Interviewer: This site mixes greasy side chains with acids and amides on strands, loops and a helix, so a binder must cover the former while satisfying the latter. The target is glycine cleavage H-protein from Aerococcus, and the binder is a nanobody, both numbered sequentially.

Target: MEKVYTDNGLWLTQTADKQVIIGLSKAGQEEFGDISFINYLVDQDLVAGEAFVSIEAEKAVTDILAPLSGKLVGKNEKAEGTPTDLNSDKDNLNWLVAVEPSSAFDPTTFKPEETK

Starting nanobody: QVQLVESGGGSVQAGGSLRLSCAASGSTIDDYTIGWFRQAPGKEREGVAALLVAYGMPYYANSVKGRFTVSLDNAKNTVYLQMNSLKPEDTALYYCAAGRSVKIGEIKLSAFDYWGQGTQVTVSA

Structure prediction before any mutation:
């Protein structure tokens, strides 16, 4: 599935099994700068509009709000040990979480392209 | 088609560690989930751990969380299972398997298409 985007610097994609992977978009990387620390604020569930991860970066410490609700099925634990992975242009390095969404994922509620 | 070969099995006392290898050939594994399964005598084969290779995303059965770690050496096309704090209950024939459309968080036999022959792990009290 093609990526869709949020205004707060995330990309989203849906797997064949209707799960959603969420990562840090290029716009988000440019907003934050070089990342030195990541701290997951949730263990089990995402709640849309609530912070799920905190990023310490060159320009600020930012709590990133969840773009959808669902059960957390994966976290990028490697990035906790190597936070600079999150500045990569590779999806397999800059992803943040995998989610089983609580309602069917609708990509049309997100942006098809990154915006400033 | 991908072919899988397990190695690294052996005998160890309880509390010990072993590292299993799942070497893949015939295809890169980038598009696969690699799962680790085990089967003790007289029991059904069960899922232990898995790695969604494209994202480096591991997940584990509850019985092994905190003790087992899955990792990838991409250059060697090989997935590892590091088994620490081993218990006699971990004694089994361990298999690796590959599947393409495996649901994240689930380690079900039916989701895996390609299988190795297995490597024996024996943990003595």
């Amino acid at each position: 599935m093609e990526k869709v985007y949020t205004d707060n610097g995330l990309w989203l994609t849906q797997t064949a099994d209707k799960q959603v992977i969420i990562g840090l978009s290029k716009a988000g990387q440019e907003e934050f700068g070089d990342i030195s620390f990541i701290n997951y604020l949730v263990d089990q569930d995402l709640v849309a509009g609530e912070a799920f991860v905190s990023i310490e970066a060159e320009k600020a410490v930012t709590d990133i709000l969840a773009p959808l609700s669902g059960k957390l099925v994966g976290k990028n634990e490697k990035a906790e040990g190597t936070p600079t992975d999150l500045n990569s242009d590779k999806d397999n390095l800059n992803w943040l979480v995998a989610v089983e969404p609580s309602s069917a994922f609708d990509p049309t509620t997100f942006k098809p392209e990154e915006t400033k | 088609q991908v072919q899988l070969v397990e190695s690294g099995g052996g005998s160890v006392q309880a509390g010990g560690s072993l590292r299993l290898s799942c070497a893949a050939s015939g295809s890169t594994i980038d598009d696969y989930t690699i799962g680790w399964f085990r089967q003790a005598p007289g029991k059904e084969r069960e899922g232990v751990a898995a790695l969604l290779v494209a994202y480096g995303m591991p997940y584990y059965a509850n019985s092994v969380k905190g003790r087992f770690t899955v990792s990838l050496d991409n250059a060697k096309n090989t997935v590892y299972l590091q088994m620490n704090s081993l218990k006699p209950e971990d004694t089994a024939l361990y298999y690796c398997a590959a599947g393409r459309s495996v649901k994240i968080g689930e380690i079900k036999l039916s989701a895996f298409d390609y299988w190795g022959q297995g490597t024996q792990v024996t943990v003595s009290a």

How do they meet?

Designer: Binder CDR2 lies against target I21 and W95, while CDR3 reaches target D17, Q19 and E100. All structures and outcomes here are computed, not measured.

Interviewer: Take Y55L+I104V. Binder Y55 touches target I21, D91 and W95, with a backbone hydrogen bond to W95. Binder I104 touches target Q19, I21 and V73, its backbone bonding to Q19.

Designer: The mutant ranks far lower, with no reliable pose. Both side chains shrink, possibly uncovering target I21.

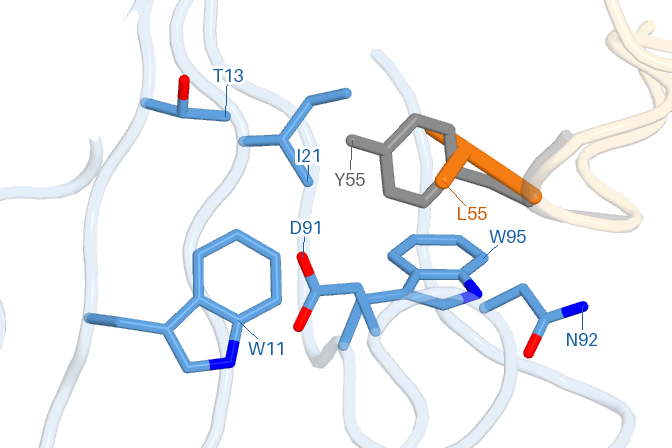
Y55L overlaid on the earlier pose near target I21 and W95, with the old side chain gray, the new orange and target residues blue. Throughout, dashed lines are the polar contacts of just the one model drawn; the text counts only contacts that most of the models share.

Interviewer: What about A54M+Y55W? Binder A54 only grazes target N92.

Designer: It ranks about level, so the start stays. M54 still grazes N92, while W55 keeps tyrosine's contacts and adds target W11 and N92. Another aromatic ring seems acceptable, though the wider contact brings no evident gain.

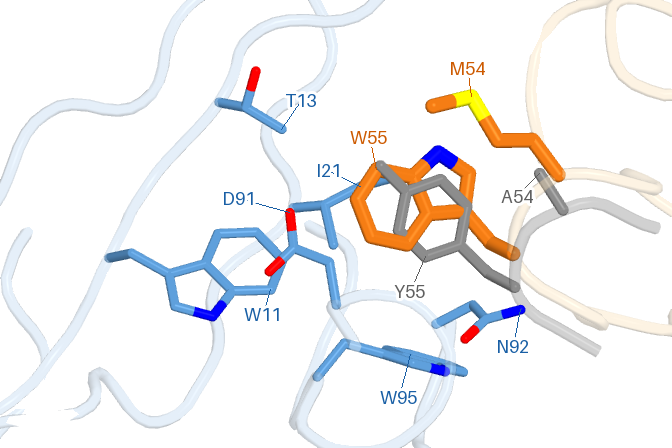
A54M+Y55W near target W11, I21, N92 and W95.

Interviewer: And Y55T+S101D? Binder S101 brushes target D17.

Designer: Predicted binding is far weaker, and placement is uncertain. Threonine covers less than a ring, and aspartate may repel D17.

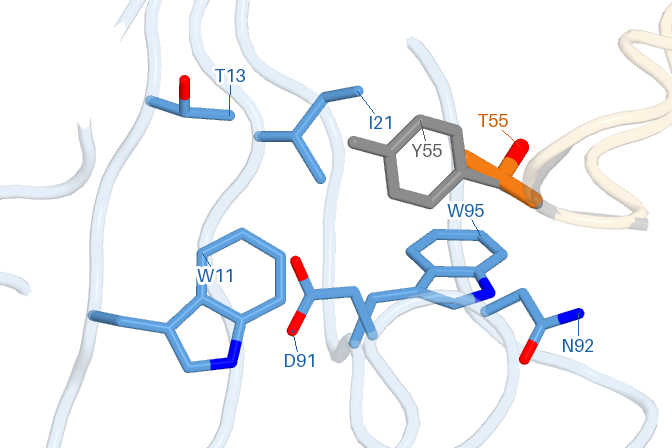
Y55T overlaid on the earlier pose near target I21 and W95.

Interviewer: Next is Y55V+V102I. Binder V102 also skims target D17.

Designer: It comes out far behind in the prediction, without a dependable pose. V102I is conservative, so I suspect the lost ring.

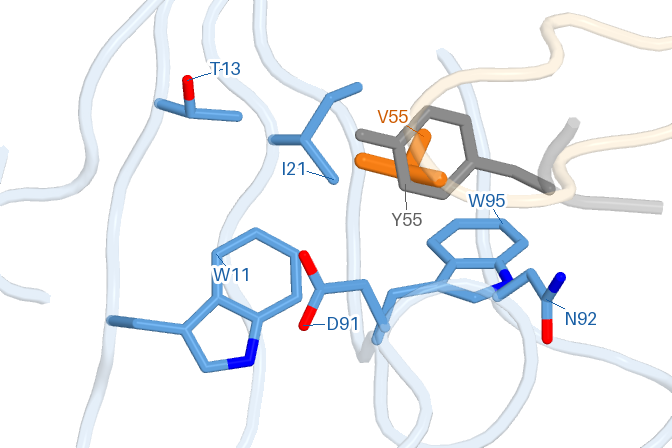
Y55V near target I21, D91 and W95.

Interviewer: Y55R+S101A puts a positive charge where tyrosine meets target D91, and trims the serine near target D17.

Designer: This ranks far lower and cannot be placed reliably. Arginine could pair with D91 in principle, but may suit greasy I21 and W95 poorly.

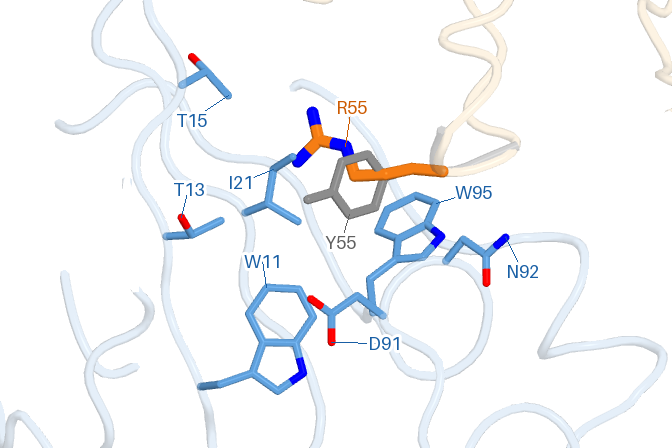
Y55R overlaid on the earlier pose near target I21, D91 and W95.

Interviewer: How about Y55R+V102E, changing the valine near target D17 instead?

Designer: Predicted binding is much weaker, with no clear pose. The ring is gone and an acid is added near an acid; either could matter.

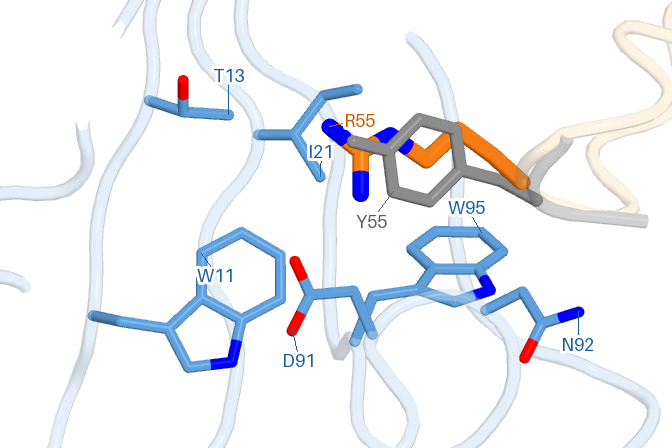
Y55R overlaid on the earlier pose beside target D91 and W95.

Interviewer: S101G+V102E changes both residues that brush target D17.

Designer: It falls far behind in the prediction, with no settled pose despite keeping binder Y55. Glycine may loosen the loop, or glutamate may repel D17. So the previous loss need not come from arginine alone.

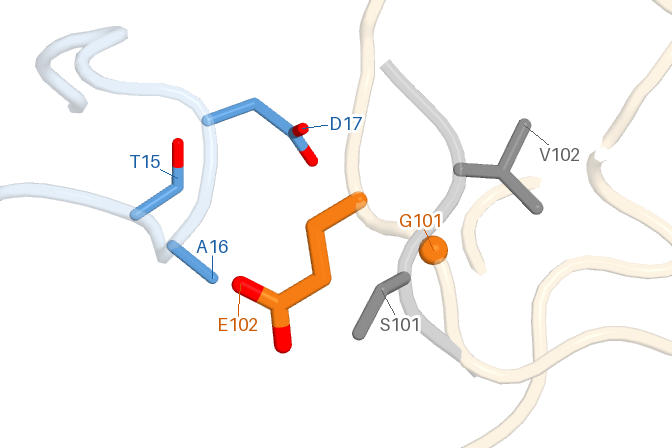
S101G+V102E overlaid on the earlier pose near target T15, A16 and D17.

Interviewer: Then Y55V+S101G, replacing the ring against target W95 and the serine near target D17?

Designer: Far lower in rank, and not reliably docked. Each mutation has appeared in another losing pair, so I cannot separate them.

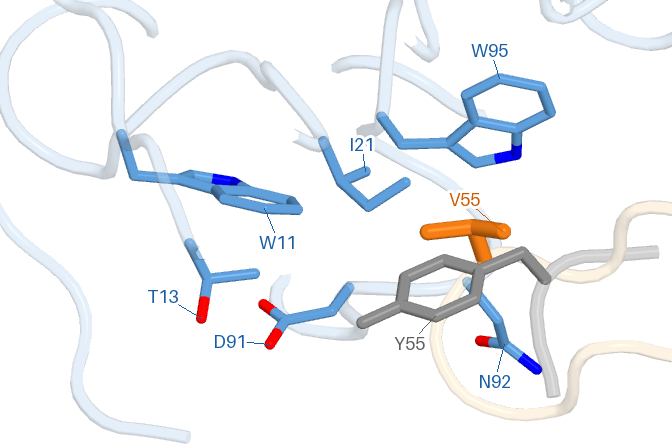
Y55V beside target I21 and W95.

Interviewer: Consider G56E+K103R. Binder G56 has no steady contact. Binder K103 touches target D17 and Q19 and forms a salt bridge with target E100.

Designer: This comes out ahead in the prediction and becomes the best design so far. R103 keeps the salt bridge and D17 contact, loses Q19, and hydrogen-bonds to D17's backbone. E56 just grazes target N92. Arginine's extra donors may help, though neither mutation is isolated.

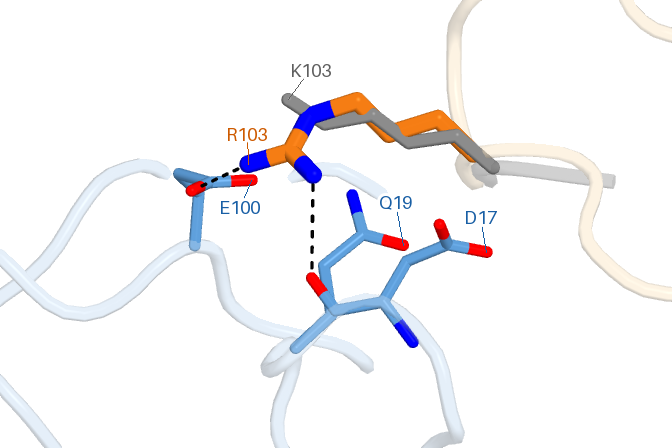
K103R near target D17, Q19 and E100.

Interviewer: On that background, Y55R+M57L? Binder Y55 still meets target I21, D91 and W95, and M57 touches target I21, W95 and A98.

Designer: Predicted binding is far weaker, with no trustworthy pose. Leucine stays hydrophobic, making the ring's removal the likelier cause.

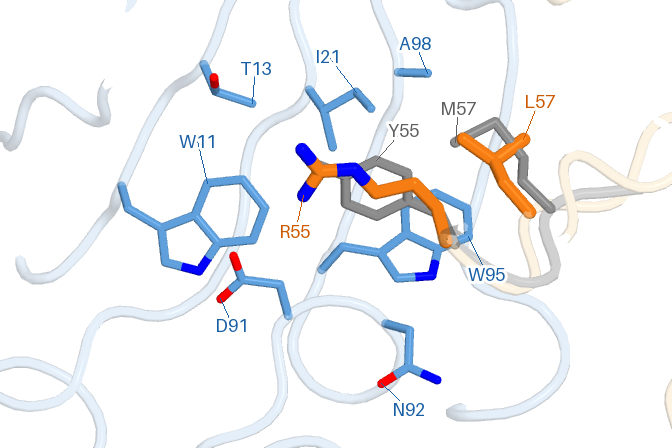
Y55R+M57L near target I21, W95 and A98.

Interviewer: Y55K+R103V replaces that ring and the arginine paired with target E100.

Designer: It ranks far lower, and its position is unresolved. Lysine offers no aromatic face and valine no polar partner for E100, so both loops may lose their hold.

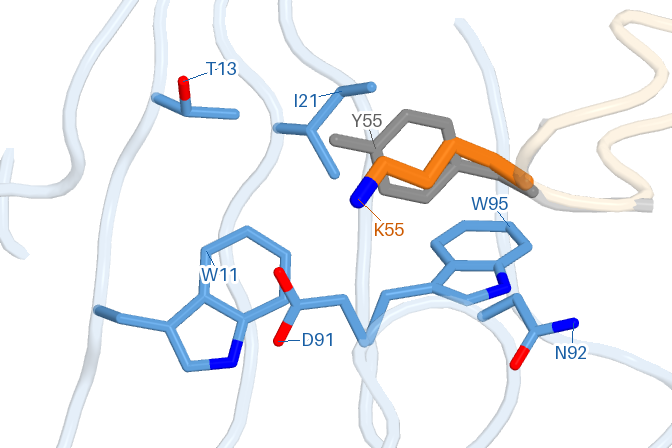
Y55K overlaid on the earlier pose near target I21, D91 and W95.

Interviewer: And A54Y+R103H, changing the alanine near target N92 and the arginine bonded to target D17 and E100?

Designer: Predicted binding is stronger, making this the best design so far. Y54 rests against N92 and makes a backbone hydrogen bond to it. H103 gives up the salt bridge but hydrogen-bonds to target D17, Q19 and E100. Binder Y55 trades target D91 for N92, while binder M57 and I104 leave target I21. The new bonds plausibly outweigh the losses, with credit belonging to the pair.

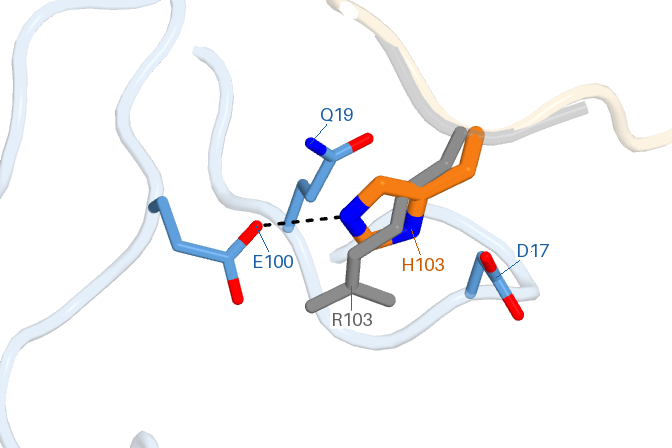
R103H near target D17, Q19 and E100.

Interviewer: From there, Y54V+P58H? Binder Y54 holds target N92, and P58 skims target E77.

Designer: The prediction puts it far behind, without a credible pose. Valine may cover N92 poorly, but small alanine was tolerated earlier, so losing proline's rigidity could matter too.

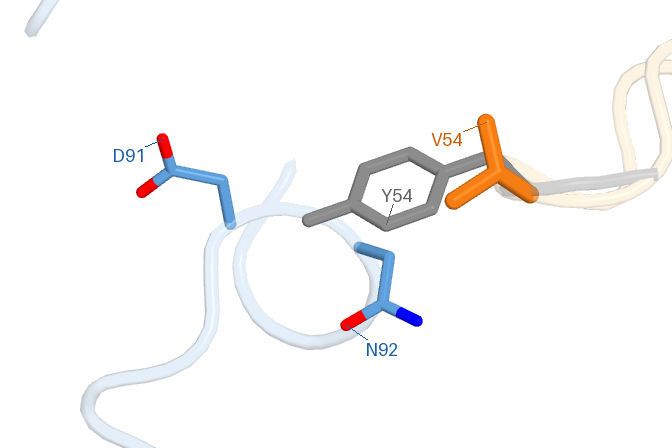
Y54V overlaid on the earlier pose near target D91 and N92.

Interviewer: Y54K+H103P replaces that tyrosine and the histidine bonded to target D17, Q19 and E100.

Designer: It ranks much lower, with no dependable placement. Proline cannot donate those bonds and may distort CDR3; lysine's share is unknown.

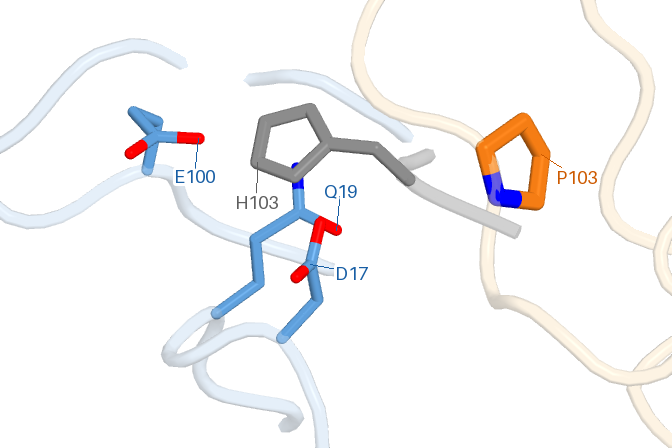
H103P overlaid on the earlier pose near target D17, Q19 and E100.

Interviewer: What of Y54L+I104Y? Besides Y54 at target N92, it changes binder I104, which touches target Q19 and V73 and bonds to Q19 through its backbone.

Designer: Predicted binding is far weaker and the pose uncertain. Tyrosine may crowd that strand while leucine loses contact with N92. Smaller valine at 104 also featured in a loss, so shape may matter.

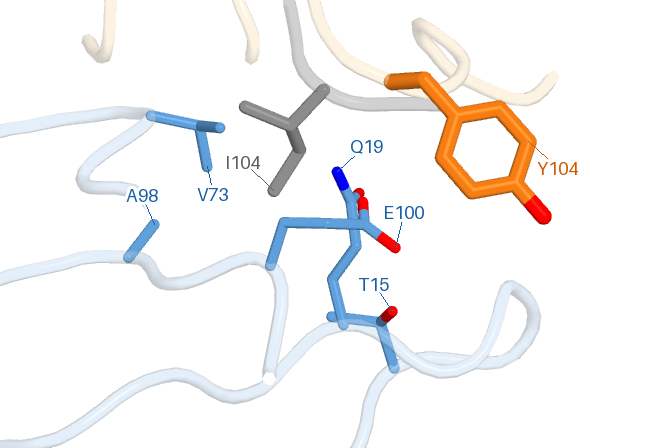
I104Y overlaid on the earlier pose near target Q19, V73 and E100.

Interviewer: Take M57L+S101K. Binder M57 now touches target G74, W95 and A98, and S101 brushes target A16.

Designer: It ranks higher and becomes the best design so far. L57 keeps G74 and W95, and K101 rests on A16. Binder V102 gains a backbone hydrogen bond to target Q19. Binder H103 shifts from target D17 to K18, bonding to its backbone, while binder Y55 loses its bond to W95. CDR3 may sit better, though either mutation could be responsible. Leucine's acceptance here also points to Y55R in the earlier Y55R+M57L loss.

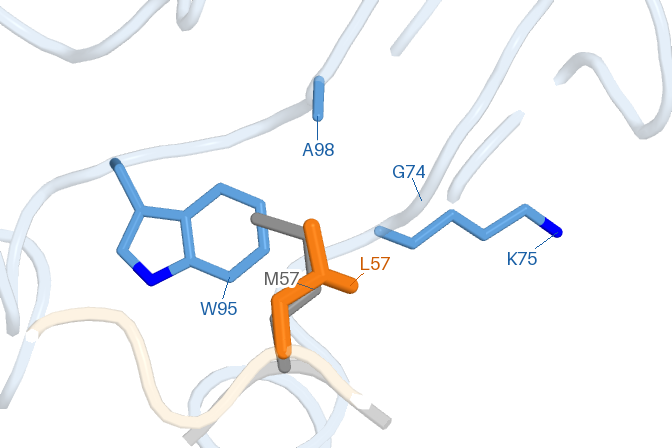
M57L near target G74, W95 and A98.

Interviewer: And L57F+V102G? Binder L57 touches target G74 and W95, and V102's backbone bonds to target Q19.

Designer: It comes out behind in the prediction. F57 keeps the same partners, but G102 loses the bond and only skims target D17 and Q19. Binder H103 leaves target K18 and V73, regaining bonds to D17 and Q19. Glycine's flexibility probably unsettles the loop, though phenylalanine may contribute.

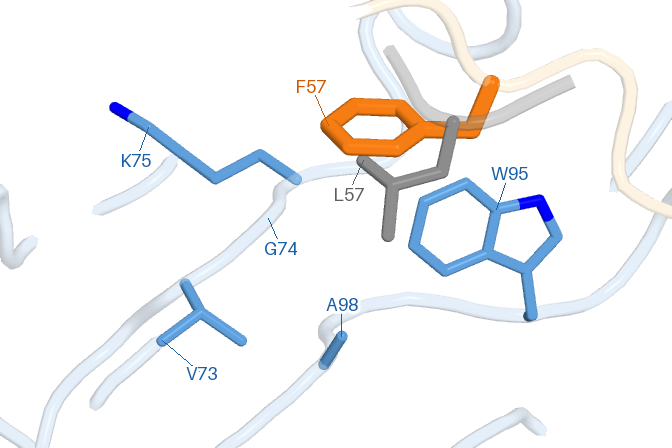
L57F near target G74 and W95.

Interviewer: Which design is best overall?

Designer: The one carrying A54Y+G56E+M57L+S101K+K103H. It ranks far higher than the start, with a confidently modelled interface.

Final nanobody: QVQLVESGGGSVQAGGSLRLSCAASGSTIDDYTIGWFRQAPGKEREGVAALLVYYELPYYANSVKGRFTVSLDNAKNTVYLQMNSLKPEDTALYYCAAGRKVHIGEIKLSAFDYWGQGTQVTVSA

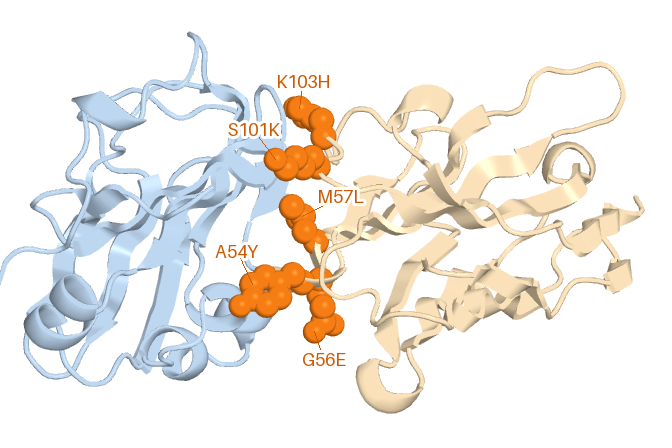
The final complex, with the target pale blue, the binder pale orange and side chains differing from the start as orange spheres.

Interviewer: What does this target want from a binder?

Designer: In CDR2, the predictions favor an aromatic at 55 against target I21 and W95, tyrosine at 54 against target D91 and N92, and a hydrophobic residue such as leucine at 57 beside target G74 and W95.

In CDR3, they favor lysine at 101 on target A16, and valine at 102 and isoleucine at 104 with backbones bonded to target Q19. Position 103 appears to need a hydrogen-bonding partner for target E100, with histidine in the best design.

They disfavor nonaromatic residues at 55, valine or proline at 103, and acids or glycine at 101 and 102, although all these lessons come from paired mutations. Binder E106 also remains close to target E100, a possible repulsion that no mutant tests.